Binder design against a Cercospora SnoaL-like protein

The target is a SnoaL-like domain-containing protein from Cercospora, and the sequence used here may be only one domain of it.

Target sequence: MSDQESSERLANMKKTLQALVHAYNEWNYEATKATQAEDFTFETRPLSMGREPLNGEQFKDLFINFLAPSFKDFKIEAESIIHDPESLQSVLHGFFNILTPKDHPVRLEVVMLFKFNETGEKFVKVQEFFDSKVYLESTKAMQAAAKGEE

The binder is a helical minibinder of 92 residues.

Starting sequence: SMEEIQKELERLAKQIEALLKKAEALLKNGDKENAKKVLKEIDELFNKMFELFREYYEVAKGNPEAKEKSEELIQEFMKLLRRFRRLRREAQ

Backbone model:
């Protein structure tokens, strides 16, 4: 791979990741979808949480039908980002800062692992490794509130 | 019923949109104090919409036609929510 090809991949990867962060911060599914390759997959990690990998249509269902009506506000706070254009992979370590409809803040630590297509312009895979204790506690609280058990 | 929840969501969406336009006009004129009051009213209406969407989702998730309608309503709601978030930031 030429130095020019590697530099172009890196520039594309940075732009694509910035677009995803912006789309998430706007809580905008269509903008999120725009960063995804046709063969996109999404994974919620660690594996012990028992979540199956999702294709693009299943991810749409998760975002639109579960996440969108659950979060009043959402913002990614990035602590560090590493790009590796040779392997077409990037890593973001940071936090999802979430506000629920009852104005309860949730600060959820995450490591996001990204795999890009050949040009670095689209994601073929996104994995989100969560602080599973916070994730599960927040999910139970939201489910209880939806049933009126708070 | 599912139809009653849909009608109420549509009513709230129209009410929120009208208040968003009012807040936008107040901010354009530099009246941040009155804009904040309108934004607080919008916030309370969004809380009602969040509750109704959860109720509607539970009823609709086993019905493909109702699920498609739910997705349309949620996307309209998300557009209104993005406008609200922007105006709230501008009012700070």
């Amino acid at each position: 791979m030429s130095d020019q090809e590697s530099s172009e991949r890196l520039a594309n990867m940075k732009k694509t990741l910035q677009a995803l962060v912006h789309a998430y911060n706007e809580w905008n599914y269509e903008a999120t979808k725009a960063t995804q390759a046709e063969d996109f997959t999404f994974e919620t990690r660690p594996l012990s949480m028992g979540r199956e990998p999702l294709n693009g249509e299943q991810f749409k269902d998760l975002f639109i039908n579960f996440l969108a009506p659950s979060f009043k506000d959402f913002k990614i706070e990035a602590e560090s980002i590493i790009h590796d254009p040779e392997s077409l992979q990037s890593v973001l370590h940071g936090f999802f800062n979430i506000l629920t409809p009852k104005d309860h803040p949730v600060r959820l630590e995450v490591v996001m692992l990204f795999k890009f297509n050949e040009t670095g312009e689209k994601f073929v895979k996104v994995q989100e490794f969560f602080d599973s204790k916070v994730y599960l506690e927040s999910t139970k609280a939201m489910q209880a509130a939806a049933k009126g058990e708070e | 019923s599912m139809e009653e929840i849909q009608k109420e969501l549509e009513r709230l969406a129209k009410q929120i949109e009208a208040l968003l336009k009012k807040a936008e006009a107040l901010l354009k004129n530099g009246d941040k104090e009155n804009a904040k009051k309108v934004l607080k009213e919008i916030d309370e209406l969004f809380n009602k919409m969040f509750e109704l969407f959860r109720e509607y989702y539970e009823v609709a998730k086993g019905n493909p036609e109702a699920k498609e309608k739910s997705e349309e309503l949620i996307q309209e709601f998300m557009k209104l929510l993005r406008r609200f978030r922007r105006l709230r930031r501008e009012a700070q």

The site on the target includes a helical stretch bearing D61, I64, N65, A68 and P69, the strand residues K72 and D73, and loops carrying W27, N28, F71, P101 and K102. The binder meets this mix of nonpolar and charged surface with its second and third helices. All structures and outcomes here are computed predictions, untested by experiment. Each mutant is made from the best binder so far, the incumbent, and compared with it.

1. N47→M/R54→S/M78→N. On the binder's second helix, N47 hydrogen-bonds to target K72 and R54 rests against target A146. On the third, M78 packs against target W27, F63 and A68. The mutant is expected to be a much weaker binder. M47 lies against target K102 instead, S54 still reaches A146, and N78 only grazes W27 and A68. Binder E71 also loses its hydrogen bond to target N65. Lost hydrogen bonds and thinner packing may both contribute, but the three mutations cannot be separated.

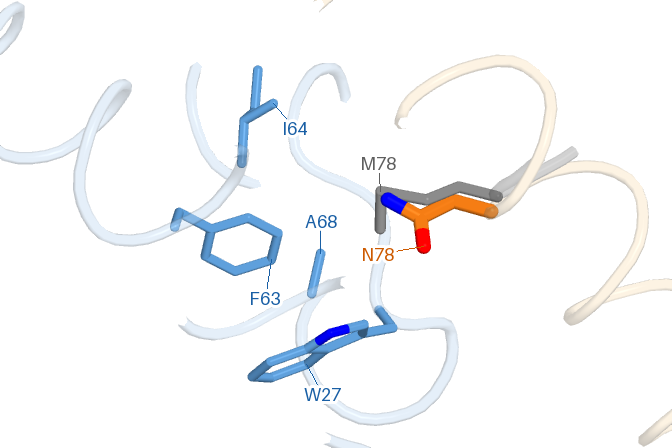
The M78→N mutation near target W27, F63, I64 and A68, with the old side chain in gray, the new one in orange and target residues in blue. Here and below, any dashes link polar atoms that lie close in one sampled model; some don't hold up in repeat predictions, and the text doesn't count them.

2. I74→V. Binder I74, on the third helix, packs against target I64. Predicted affinity is essentially unchanged. Valine keeps that contact, which suggests that the extra carbon of isoleucine adds little here. The starting design remains the incumbent.

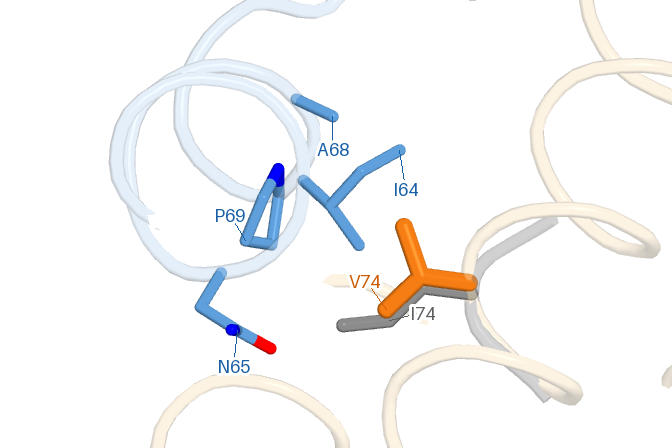
The I74→V mutation with target I64, N65, A68 and P69.

3. Y57→E. Binder Y57, on the second helix, lies against target N65. The predicted effect is negative. Glutamate scarcely reaches N65, and although binder E71 gains a salt bridge to target K60 and binder R82 a hydrogen bond to the backbone of target E26, these do not compensate. The broad aromatic ring probably covers this surface in a way that a smaller, charged side chain cannot.

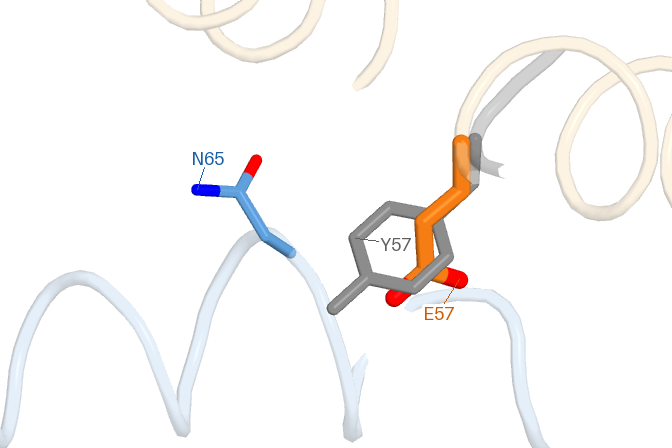
The Y57→E mutation beside target N65.

4. F50→L/Y57→L/E71→R. Binder F50, on the second helix, sits among target P69, F71, K72 and P101, while Y57 covers target N65. Binder E71, on the third helix, touches target I64, hydrogen-bonds to N65 and lies near the like charge of D61. Together the mutations are expected to reduce affinity sharply. The model cannot place the mutant with confidence, so its contacts are unknown. Removing two aromatic rings may cost more than any relief of charge repulsion could repay.

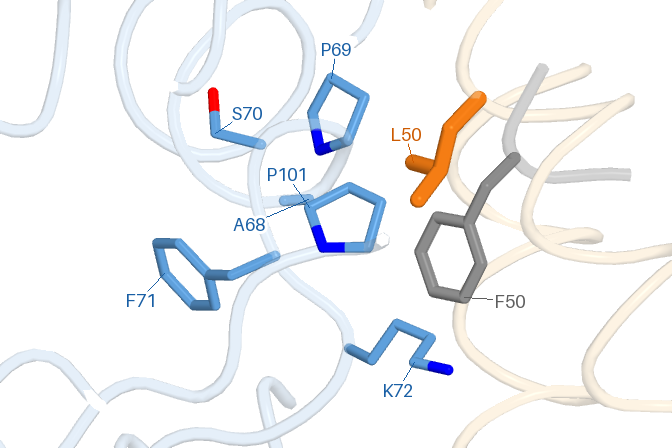
The F50→L mutation with target A68, P69, S70, F71, K72 and P101.

5. F50→Y/Q75→L/R82→F. Binder F50 occupies the patch around target P69 and P101. On the third helix, Q75 touches target I64 and R82 lies along target E26 and N28. A much weaker binder is expected, and no reliable binding arrangement emerges. A hydroxyl may fit poorly in the F50 patch, or phenylalanine may suit the polar surroundings of position 82 badly, but neither idea is tested alone.

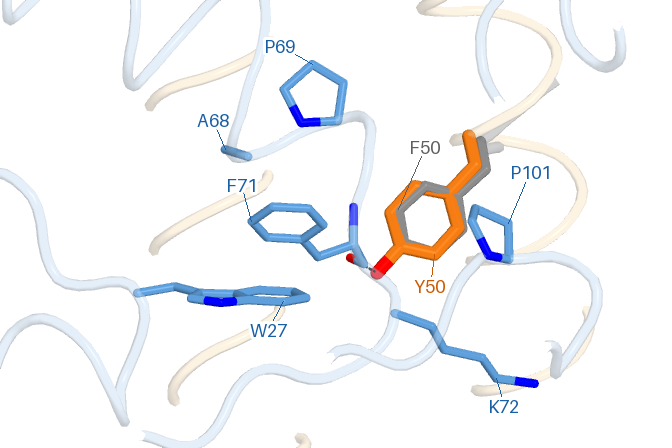
The F50→Y mutation with target W27, A68, P69, F71, K72 and P101.

6. S70→Q/M78→I/R89→H. All three lie on the binder's third helix: S70 grazes target N65, M78 packs against target W27, F63 and A68, and R89 has no lasting contact. The predicted effect is strongly negative. The binder's placement becomes uncertain, leaving no contacts to explain the result. Isoleucine branches close to the backbone and may fit where flexible methionine does not need to bend around anything, or may not fit at all; this mutant cannot settle which mutation is responsible.

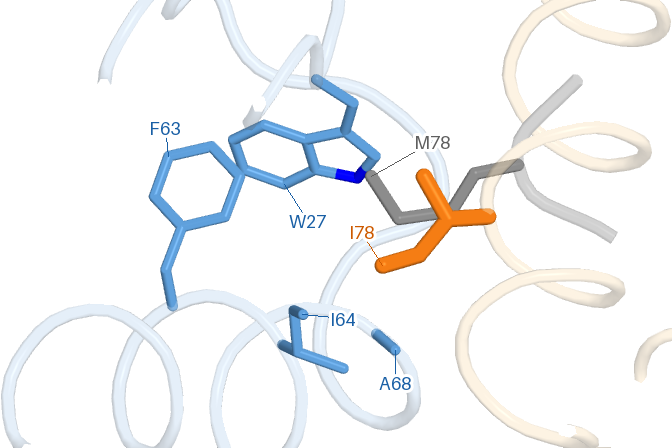
The M78→I mutation with target W27, F63, I64 and A68.

7. E41→Q/D43→S/R54→Q. On the binder's second helix, E41 makes no steady contact, D43 forms a salt bridge with target K72 while lying near target D103, and R54 touches target A146. The mutant is expected to be a weaker binder. Q41 stays out of contact, S43 makes only a hydrogen bond to K72, and Q54 leaves A146 to brush target F66, P69 and S70. On the third helix, Q75 loses target I64, while I74 gains target N65 and R82 bonds to the target E26 backbone. Giving up the charge pair with K72 is one plausible cost.

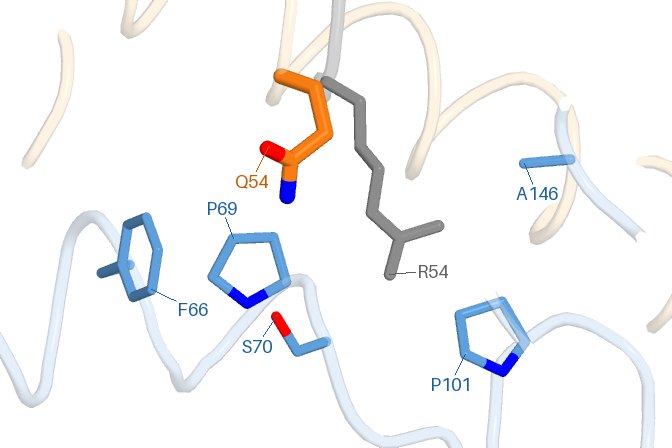
The R54→Q mutation with target F66, P69, S70, P101 and A146.

8. Q75→M. Binder Q75 rests against target I64. The mutation is expected to enhance affinity. Methionine keeps that contact and also packs against target E30. It has a reach similar to glutamine's but no polar amide, so it probably makes a better partner for isoleucine. Leucine here came with two other mutations in mutant 5, so its own merit is unknown. Q75→M is carried forward in the new incumbent.

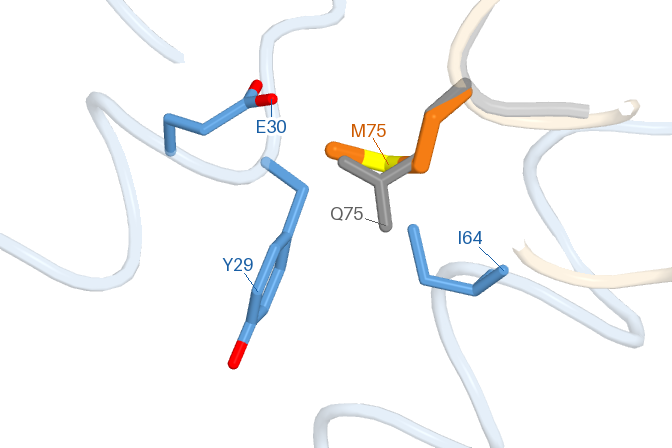
The Q75→M mutation with target Y29, E30 and I64.

9. Y57→V/K67→S/F77→I. In the incumbent, Y57 packs against target N65 and F66. On the third helix, K67 forms a salt bridge with target D61, and F77 lightly touches target A68 and P69. The predicted effect is large and negative, with no dependable model of the complex. Shrinking Y57 again accompanies a loss, though serine also cannot replace lysine's charge pairing, and the share of each mutation is unclear.

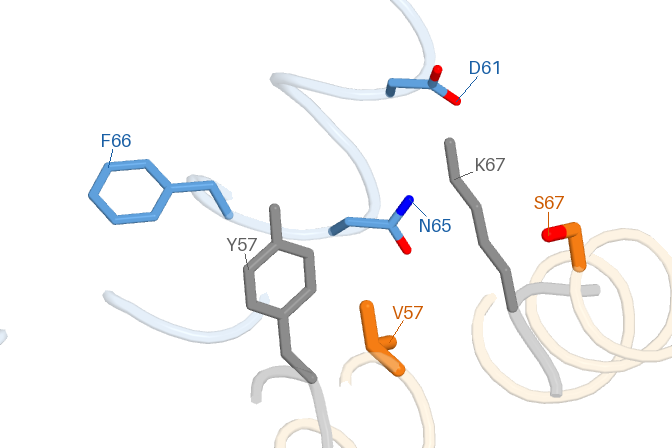
The Y57→V and K67→S mutations with target D61, N65 and F66.

10. E51→R/R82→L/R85→K. Binder E51, on the second helix, pairs with target K102. Binder R82 packs against target E26 and N28 and hydrogen-bonds to the W27 backbone. Further along the third helix, R85 forms a salt bridge with target D73 and bonds to the backbone of target N25 and F74. This combination is expected to reduce affinity greatly, and the model finds no convincing placement. Arginine at 51 could repel K102, and leucine at 82 has no side-chain hydrogen-bond donor, whereas lysine at 85 at least preserves the charge.

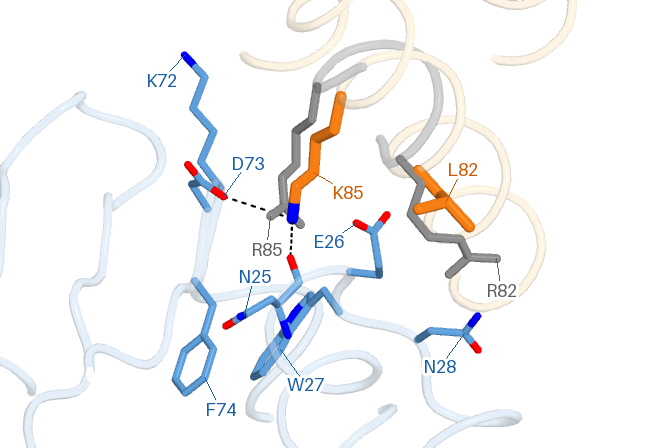
The R85→K and R82→L mutations with target N25, E26, W27, N28, K72, D73 and F74.

11. R85→W. Binder R85 pairs with target D73 and donates hydrogen bonds to the nearby target backbone. The mutant is expected to be a far weaker binder. Tryptophan packs against target W27, K72, D73 and F74 and bonds to the K72 backbone, while binder R89 takes over the salt bridge to D73. Even this broad contact does not compensate, suggesting that the position suits a flexible, positive side chain better than a bulky ring.

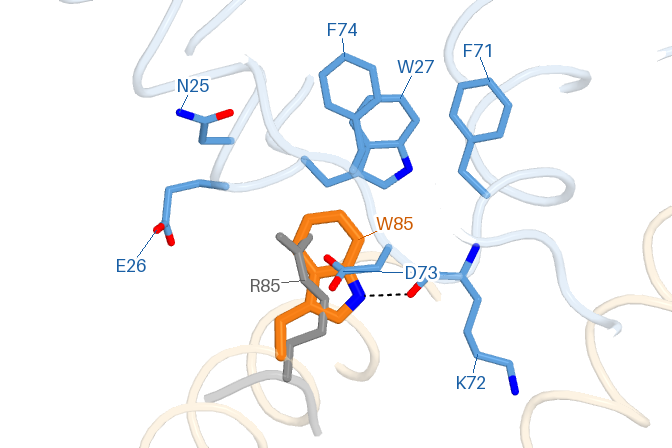
The R85→W mutation with target N25, E26, W27, F71, K72, D73 and F74.

12. D43→W/S70→H/R82→K. Binder D43 pairs with target K72, S70 only just reaches target N65, and R82 contacts the target from E26 to N28. The predicted effect is strongly negative. W43 packs against target K72 and P101, H70 hydrogen-bonds to N65, and K82 forms a salt bridge with E26. However, the binder shifts on the target: its N47 loses the bond to K72, and its F50 loses target F71 and K72. The new contacts appear to come at the expense of the central ones.

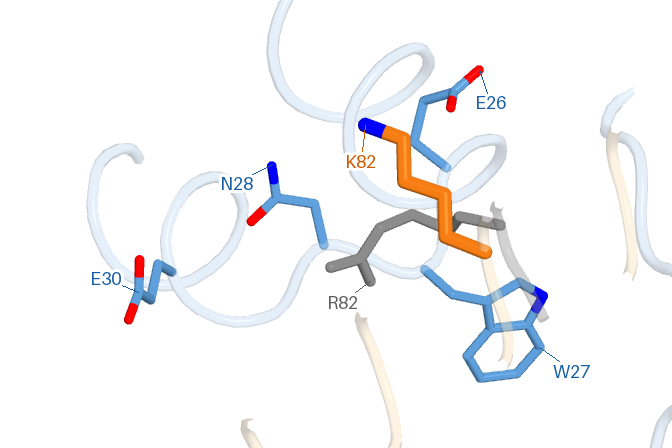
The R82→K mutation with target E26, W27, N28 and E30.

13. L81→W. Binder L81, on the third helix, makes only slight contact with target F71 and K72. The mutation is expected to reduce affinity. Tryptophan packs against target K72 and D73 and bonds to the K72 backbone, but binder R85 loses its hydrogen bond to the target F74 backbone. The large ring may crowd its neighbor one helical turn away.

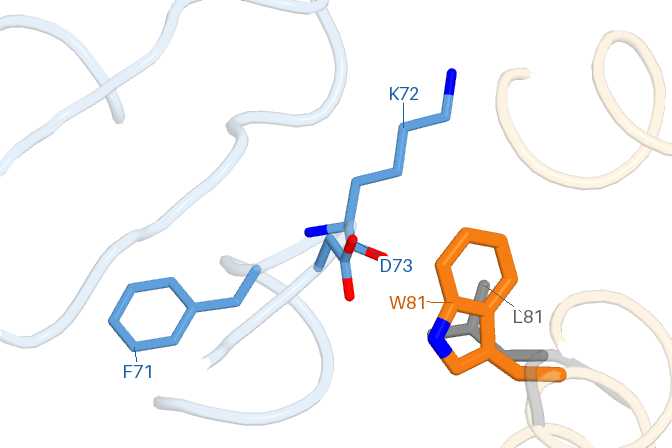
The L81→W mutation with target F71, K72 and D73.

14. R83→V. Binder R83, on the third helix, has no stable contact with the target. The predicted effect is neutral. Valine makes no steady contact either, as fits a position outside the interface, and the incumbent stays.

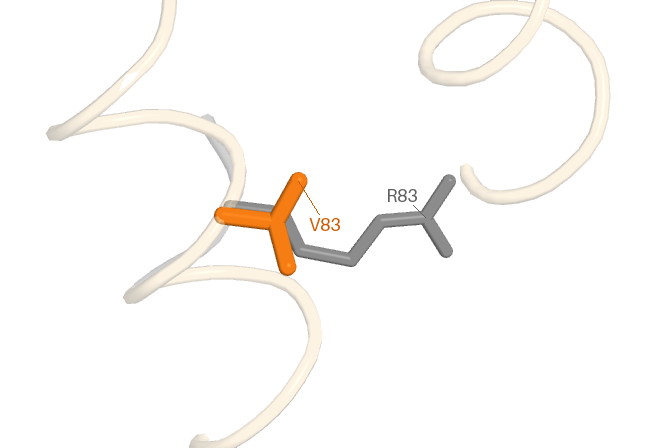
The R83→V mutation, with no target residue close enough to be drawn.

15. S70→R/M78→Q/R85→K. Binder S70 grazes target N65, M78 packs against target W27, F63 and A68, and R85 holds target D73 and the nearby backbone. The mutant is expected to be a stronger binder. R70 hydrogen-bonds to the N65 backbone, Q78 packs against A68 alone, K85 keeps the D73 salt bridge, and binder I74 gains target P69. Arginine's reach may help at 70, but no single mutation can be credited. The result does show that neither methionine at 78 nor arginine at 85 is indispensable. All three mutations are carried forward.

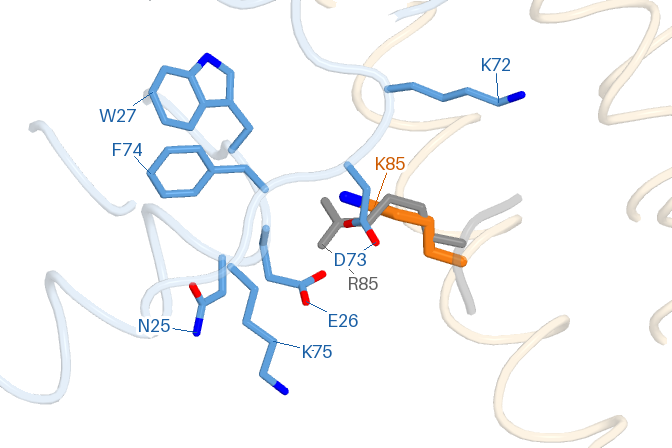
The R85→K mutation with target N25, E26, W27, K72, D73, F74 and K75.

The best design is mutant 15, which differs from the start by S70→R/Q75→M/M78→Q/R85→K. It is expected to be a much stronger binder than the starting design, and its interface is predicted with confidence.

Final sequence: SMEEIQKELERLAKQIEALLKKAEALLKNGDKENAKKVLKEIDELFNKMFELFREYYEVAKGNPEAKEKREELIMEFQKLLRRFKRLRREAQ

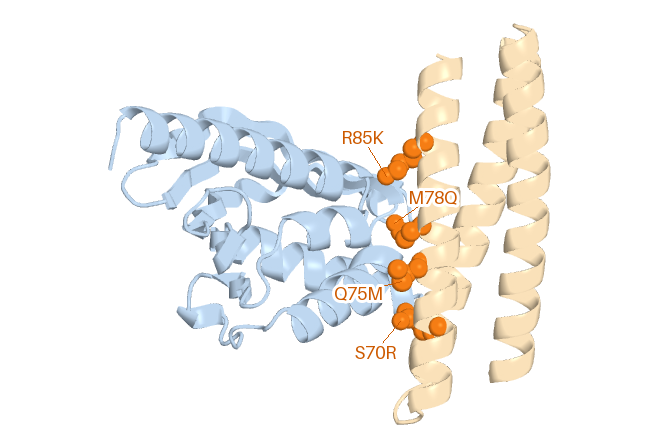
The whole final complex, with the target in pale blue, the binder in pale orange and side chains that differ from the start as orange spheres.

The predictions favor a nonpolar center edged by complementary charges. At the center, binder F50 sits among target P69, F71, K72 and P101, Y57 covers target F66, and isoleucine or valine at 74 joins methionine at 75 against target I64. Single mutations support keeping tyrosine at 57 and choosing methionine at 75, while the case for F50 rests on its contacts and on combined mutations. Position 78, against target A68, accepts unbranched methionine or, in the final combination, glutamine.

Around the edge, the predictions favor an acid at binder 43 and a hydrogen-bonding N47 for target K72, lysine at 67 for target D61, and a positive side chain at 85 for target D73. The best design also has arginines at 70 and 82 reaching the backbone of target N65 and W27. The predictions disfavor tryptophan at binder 81 or 85, even though it adds contacts, as well as combinations that strip out the aromatic rings or disturb the contacts around target K72.